The target is the small subunit of acetolactate synthase from Flavobacterium, or possibly one domain of it.

Target sequence: MAMKNQYTFTIYAENQVQLFQKITLIFSRKKINIESFNFSSCEVDPISRFTILITETYEIVQNLVPQIEKIIEVYKCFCNTNEEIVWKQIALFKVPTATIYEENLNSFLKKPNITAVSIERNYTVFQATGNEEEINDLVIKLSDFNLIEFAKSPRIALIKKSEGFAREISARERDKEEHFI

The starting design is a 70-residue minibinder: HPELERKLKEAQKAAEKAYYKVMDHLRRTKKSGEENTPEGMMENFKLNQEFNEIFKRYYKLLIEYLEAQQ

Here is the predicted structure of the unmutated complex.
């Protein structure tokens, strides 16, 4: 029986609507469950970063990177195991400011991974960091209090051994310019 | 499978709309410098969360549709 592991895809590409559909089709034809799909900015314009989380066998995963890189808008695709990345979710939650004085909640909110980031007269916003399981447990626990609002990121990941994608993109763009000249 | 195809088209449009909302937010906050403020982060997280919920519904229908074509 082949072992399934979590894999994080990091895709650097030009932002176009057809790209979203092209990437989706590659995964859907193999019936791969996409656990999360995140869009973020990149330091090099007009490049966007897409982060996709799946759980599959290595055999299925190894064929995905070359297929994704055949998409014209894609500059580079990486696929990494959890050991090769630093990953987290970030959550923000809003509670009534008066609630922070309740003894049971107050001690919970003083945990080192929870920080107040906005304190207003009627509400206070906290930030929390953790893995997906820890953030899900936080949501469940807060449902027992006067939670006004909660939002969390998808998985956020950086590749441990990356030298910085900007260098690879710049070299690729110089090759294109030389061909035009 | 006209009912499945109709549901898929509706879900696809919803996913595309949610995708554009995320992309417009990223472009706007990058231009304004607000992407790392608490307000900017909260909006980004909500838009990404909304997109992922809509996308998962669309993606489930897409798989069902592809299976029905076999």
């Amino acid at each position: 029986m082949a072992m399934k592991n979590q894999y994080t895809f990091t895709i650097y590409a030009e932002n176009q609507v057809q790209l979203f559909q092209k990437i989706t089709l590659i995964f859907s034809r193999k019936k791969i469950n996409i656990e999360s799909f995140n869009f973020s900015s990149c330091e090099v314009d007009p490049i966007s970063r897409f982060t996709i989380l799946i759980t599959e066998t290595y055999e299925i995963v190894q064929n995905l990177v070359p297929q994704i890189e055949k998409i014209i808008e894609v500059y580079k695709c990486f696929c990494n195991t959890n050991e090769e990345i630093v990953w987290k979710q970030i959550a923000l939650f809003k509670v009534p400011t008066a609630t922070i004085y309740e003894e049971n909640l107050n001690s919970f909110l003083k945990k080192p991974n929870i920080t107040a980031v906005s304190i207003e007269r009627n509400y206070t916003v906290f930030q929390a960091t953790g893995n997906e399981e820890e953030i899900n447990d936080l949501v469940i626990k807060l449902s027992d209090f006067n939670l006004i609002e909660f939002a969390k990121s998808p998985r956020i990941a950086l590749i441990k051994k990356s030298e910085g994608f900007a260098r690879e993109i710049s070299a690729r763009e110089r090759d294109k310019e030389e061909h035009f000249i | 499978h006209p009912e499945l195809e109709r549901k898929l088209k509706e879900a696809q449009k919803a996913a595309e709309k949610a995708y554009y909302k995320v992309m417009d937010h990223l472009r706007r906050t990058k231009k304004s410098g607000e992407e790392n403020t608490p307000e900017g982060m909260m909006e980004n997280f909500k838009l990404n969360q909304e997109f992922n919920e809509i996308f998962k519904r669309y993606y489930k229908l897409l798989i069902e549709y592809l299976e029905a074509q076999q």

The site spans a target helix bearing V17, F20, T24 and S28, a strand bearing F37 and F39, and a patch around I90, L92 and P154. The binder covers it with two helices. All structures and effects described here come from computer prediction, not from measurement.

## Variant 1: N48Q

Binder N48, on helix 2, rests against target P154. If N48Q were adopted, would it be worth keeping for binding purposes?

Result: Yes, predicted binding improves, and N48Q is carried forward. Q48 still touches P154 and adds a hydrogen bond to the backbone of target F39, although binder Y19 loses one to target Q16. The extra methylene probably lets it reach both partners.

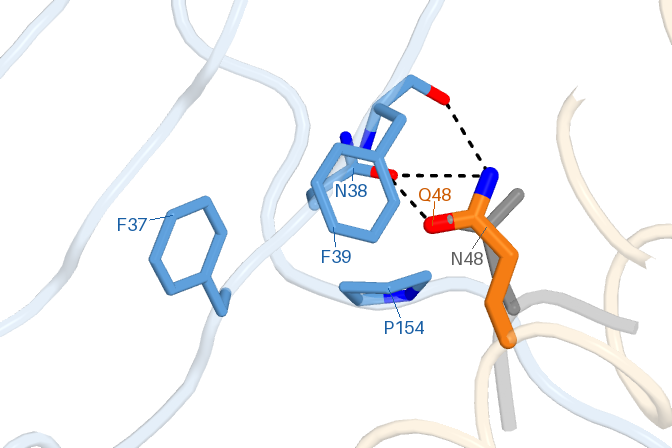
N48Q beside target F37, N38, F39 and P154, with the old side chain gray, the new one orange and target residues blue. The close-ups each come from a single predicted structure, whose polar contacts are dashed; the description keeps to bonds found in a majority of the models.

## Variant 2: M41K/L62P

On helix 2, binder M41 grazes target I90, L92 and Q127, while L62 lies against target L25 and S28. What is M41K/L62P likely to do to binding?

Result: Likely diminish it greatly. No reliable complex is predicted. Proline disrupts helical hydrogen bonding, making L62P a natural suspect, but lysine near the hydrophobic patch may also contribute.

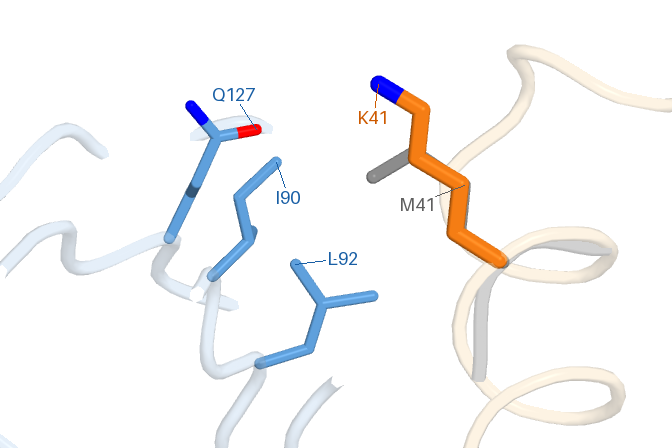
M41K near target I90, L92 and Q127, overlaid on the earlier design's pose.

## Variant 3: Q48L

Binder Q48 links the target's F39 backbone and P154. How does the Q48L variant compare with the best design so far in affinity?

Result: It is predicted to match it closely, and Q48 stays. Leucine loses the hydrogen bond but touches both F39 and P154, and binder N52 gains contact with target F37. Nonpolar packing apparently compensates.

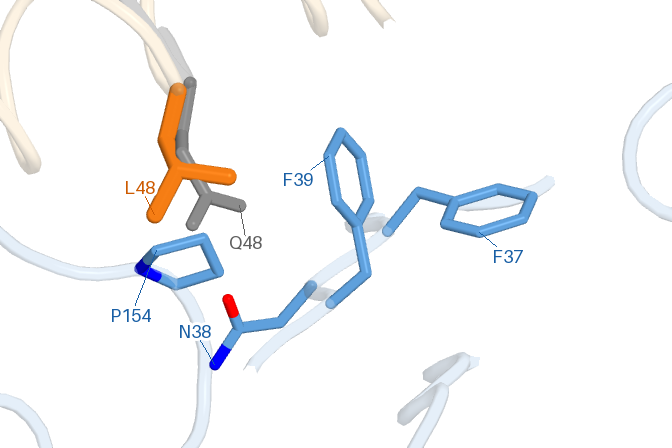
Q48L beside target F37, N38, F39 and P154.

## Variant 4: Y59K/L62I

Binder Y59, on helix 2, contacts target T24, S28, I32 and I34 and hydrogen-bonds to the backbone of F27, S28 and I32. Binder L62 meets target L25 and S28. Does Y59K/L62I improve, impair or maintain binding?

Result: It likely impairs it severely, with no dependable placement on the target. Lysine may bring charge into a snug site, and isoleucine's branching may fit the helix poorly. Their effects cannot be separated.

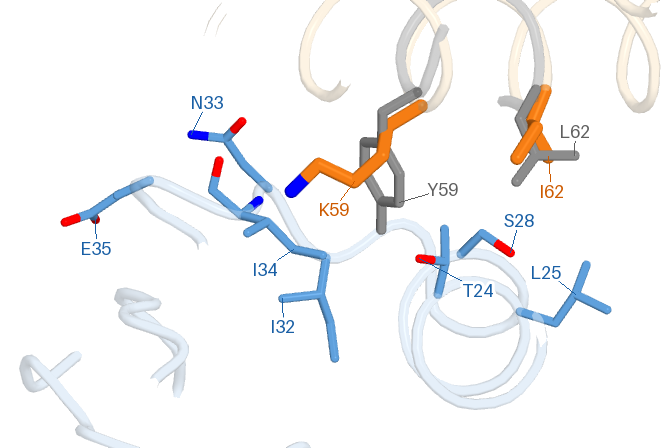
Y59K/L62I near target T24, L25, S28, I32 and I34, overlaid on the earlier design's pose.

## Variant 5: F55H

Binder F55, on helix 2, nestles among target T24, I34 and F37. Is the F55H variant a weaker or stronger partner for the target?

Result: Much weaker, the prediction suggests, and the binding pose becomes uncertain. Histidine is smaller and more polar than phenylalanine, so this lone substitution implies that the pocket needs a large, nonpolar occupant.

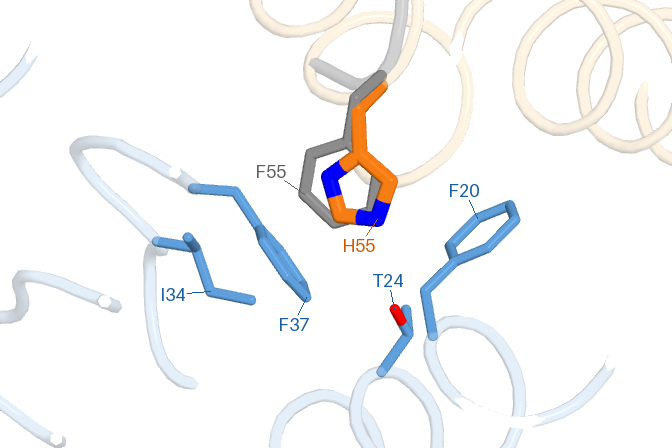
F55H among target F20, T24, I34 and F37, overlaid on the earlier design's pose.

## Variant 6: F51Y/L62P

Binder F51, on helix 2, sits against target F37 and F39, and L62 against target L25 and S28. Does F51Y/L62P outperform the best design so far at binding?

Result: No, it is predicted to underperform badly, without a trustworthy pose. Both variants carrying L62P fare this way, strengthening the suspicion of proline. Tyrosine's hydroxyl might suit the aromatic cluster poorly, but it is never tested alone.

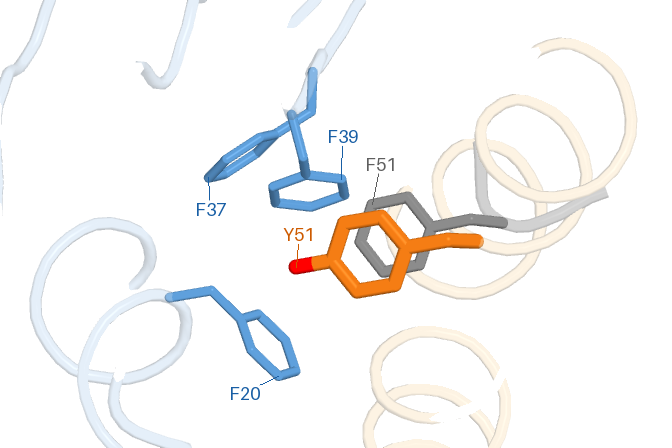
F51Y near target F20, F37 and F39, overlaid on the earlier design's pose.

## Variant 7: I63L

Binder I63, late in helix 2, touches target S28 and K31. Would I63L be worth keeping for binding purposes?

Result: Not especially; computed binding barely changes, and I63 stays. Leucine touches only S28, and binder E67 also stops packing against K31. Those contacts at the rim seem to matter little.

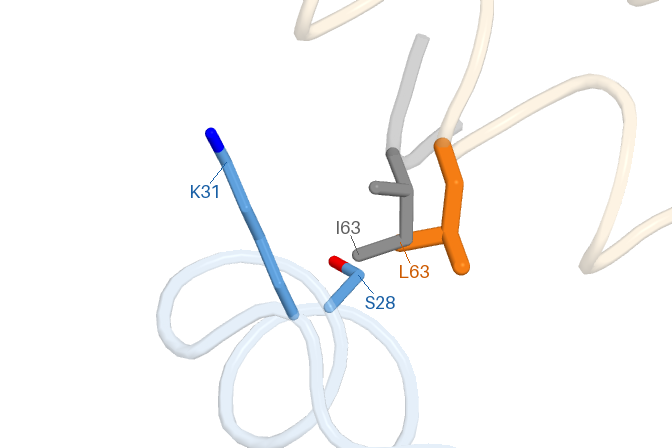
I63L beside target S28 and K31.

## Variant 8: Y19A/I63V

Binder Y19, on helix 1, hydrogen-bonds to target N15 and leans on F20 and F39. Binder I63 touches target S28 and K31. What is Y19A/I63V likely to do to binding?

Result: Likely enhance it, and both substitutions are carried forward. A19 loses the hydrogen bond but still meets both rings, V63 keeps only S28, and binder M23 gains target V17. Removing bulk may let helix 1 settle more comfortably, though neither substitution can take sole credit.

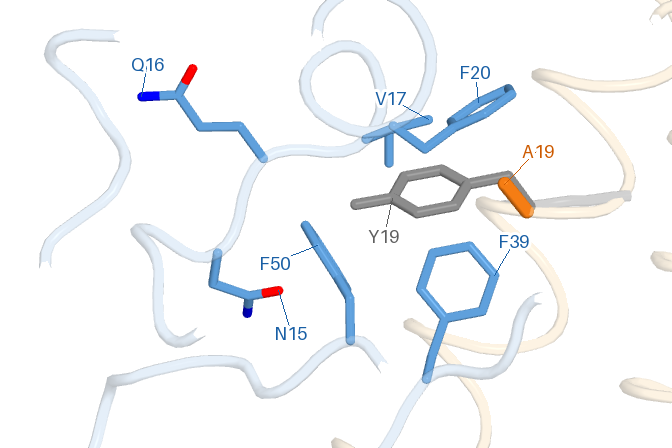
Y19A near target N15, V17, F20 and F39.

## Variant 9: M23F/M42F

Binder M23, on helix 1, contacts target N15, V17 and F39. Binder M42, on helix 2, contacts target L92, E149 and A151. How does M23F/M42F compare with the best design so far in affinity?

Result: The two are predicted to be about level, so both methionines stay. The rings keep those partners, and F23 also reaches target F50. Binder N52 gains a hydrogen bond to target N38, while binder K46 stops packing against target E149. Both sites appear to accept a ring, with no net benefit.

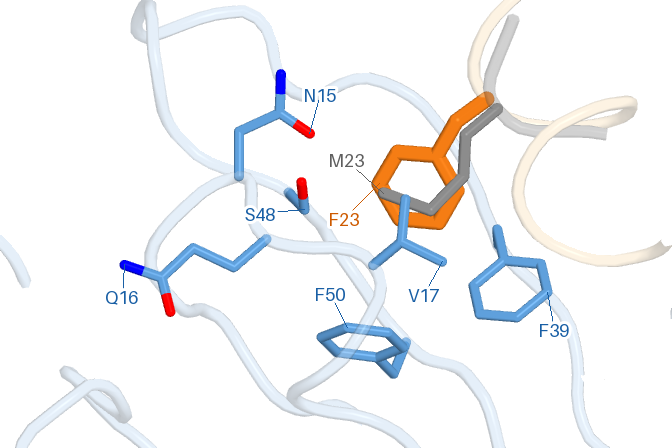
M23F near target N15, V17, F39 and F50.

## Variant 10: M23I

Binder M23 again starts against target N15, V17 and F39. Does M23I improve, impair or maintain binding?

Result: It likely maintains it, and M23 stays. Isoleucine gives up N15 but keeps V17 and F39, suggesting that covering these hydrophobic residues is the position's main job.

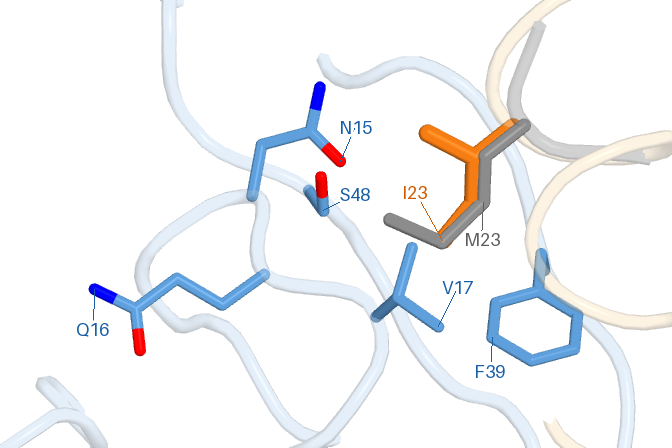
M23I near target N15, V17 and F39.

## Variant 11: E16Q/N52Y

Binder E16, on helix 1, touches target F20 and Q21 and hydrogen-bonds to the latter. Binder N52, on helix 2, hydrogen-bonds to the target's F37 backbone. Is E16Q/N52Y a weaker or stronger partner?

Result: Neither, according to the prediction, and the pair is set aside. Q16 shifts to target V17. Y52 hydrogen-bonds to the backbone of target I34 and E35 and lies along E35 and S36. The new contacts may simply offset the lost ones.

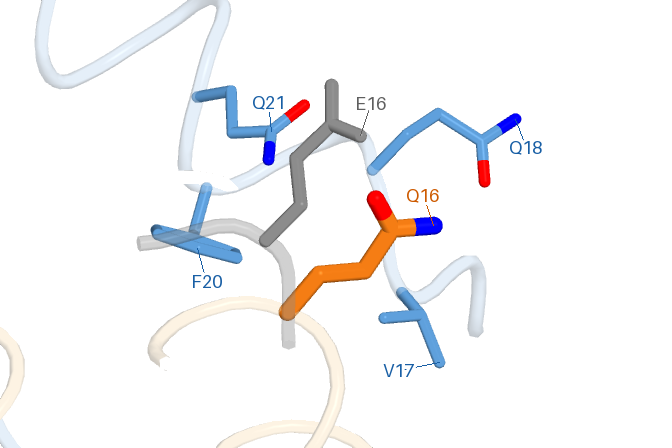
E16Q near target V17, Q18, F20 and Q21.

## Variant 12: Q48N

Binder Q48 hydrogen-bonds to the target's F39 backbone and touches P154. Does Q48N outperform the best design so far at binding?

Result: No, it is predicted to underperform, so Q48 remains. Asparagine makes the hydrogen bond this time but loses P154, and binder M41 loses target L92. In both settings, asparagine seems too short to engage F39 and P154 together, as glutamine and leucine do.

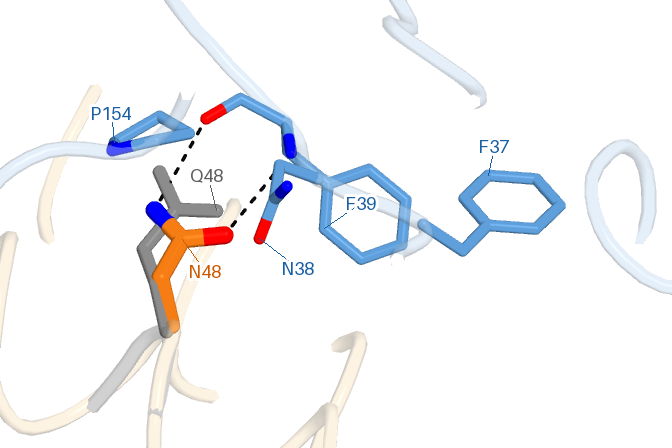
Q48N beside target F37, N38, F39 and P154.

## Variant 13: Y20V/L26I

On helix 1, binder Y20 rests on target V17, and L26 on target F39 and S40. Would Y20V/L26I be worth keeping for binding purposes?

Result: Not especially; expected binding hardly moves, and neither is kept. V20 still meets V17, I26 adds target S41 to the existing partners, and binder M41 loses target L92. Both positions seem to tolerate other hydrophobic shapes.

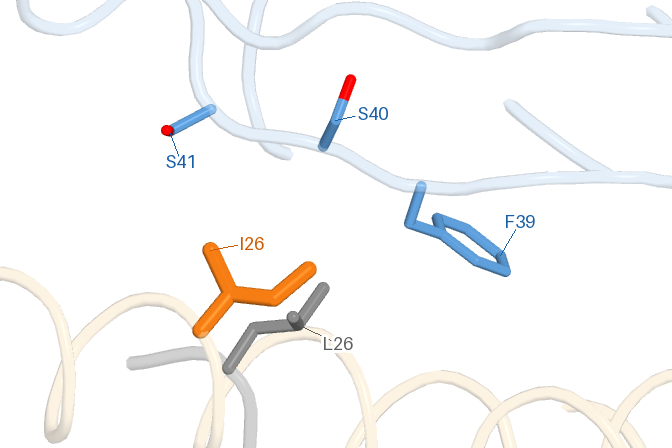
L26I beside target F39, S40 and S41.

## Variant 14: Y20L/Y59Q

Binder Y20 touches target V17. Binder Y59 contacts target T24, S28, I32 and I34, with hydrogen bonds to the F27, S28 and I32 backbone. What is Y20L/Y59Q likely to do to binding?

Result: Likely enhance it, and both substitutions are carried forward. L20 keeps V17. Q59 touches T24 and I34 and hydrogen-bonds to S28 and the backbone of I32 and I34, while binder Y58 gains target T24. A neutral amide can both donate and accept hydrogen bonds, which may suit this exposed backbone, but L20 could share the credit.

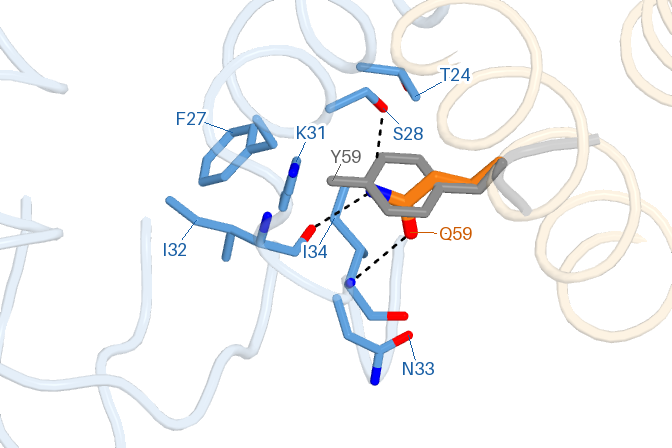
Y59Q among target T24, S28, I32 and I34.

## Variant 15: M23Y/Q48W

Binder M23 now contacts target N15, Q16, V17 and F39, while Q48 links the target's F39 backbone and P154. How does M23Y/Q48W compare with the best design so far in affinity?

Result: It is predicted to fall far short. Y23 hydrogen-bonds to N15 and keeps F39 but loses Q16 and V17. W48 touches target N38, F39 and P154 without the backbone bond. Binder Q49 gains a hydrogen bond to target K152, but binder E16 loses one to target Q18, and binder L26 leaves F39 and S40. Two bulky rings around F39 may crowd the interface, though either could be responsible.

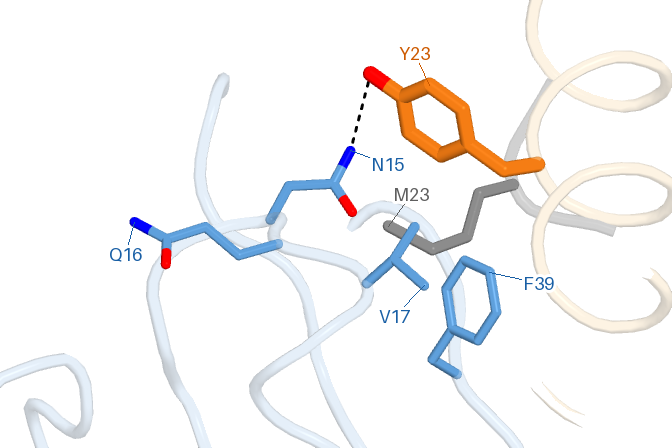
M23Y near target N15, Q16, V17 and F39.

## What the target wants

The best design overall is variant 14, carrying Y19A/Y20L/N48Q/Y59Q/I63V. Its modelled interface is confident, and it is predicted to bind far better than the starting design.

Final sequence: HPELERKLKEAQKAAEKAALKVMDHLRRTKKSGEENTPEGMMENFKLQQEFNEIFKRYQKLLVEYLEAQQ

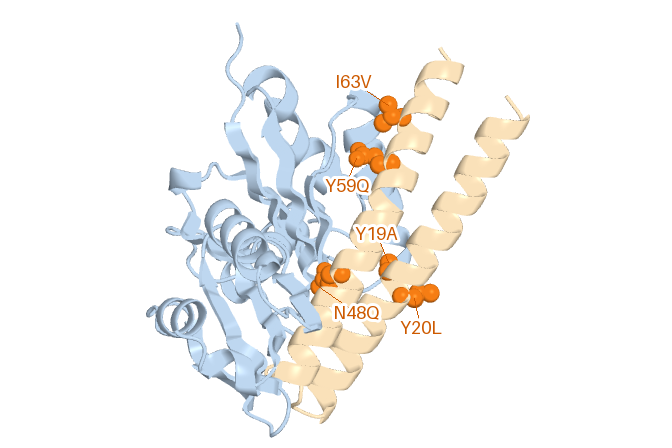
The final complex, with the target pale blue, the binder pale orange and side chains that differ from the start as orange spheres.

The predictions favor a hydrophobic core, with binder F51 and especially F55 covering the surface formed by target F20, I34, F37 and F39. On helix 1, they favor a small residue at 19, tested only alongside I63V, and nonpolar side chains at 20, 23 and 26, where exact shape matters less.

Binder position 48 does best with a medium-length side chain, glutamine or leucine, spanning target F39 and P154. At 59, the favored design uses glutamine to engage target S28 and nearby backbone. Binder F45 on the target's I90/L92 patch and the salt bridges from binder K30, K46 and E67 to target D45, E149 and K31 persist, but their importance is untested.

The predictions argue against histidine at 55 and asparagine at 48. With less certainty, because these substitutions come in pairs, they also discourage proline at 62, Y59K together with L62I, and large rings at both 23 and 48.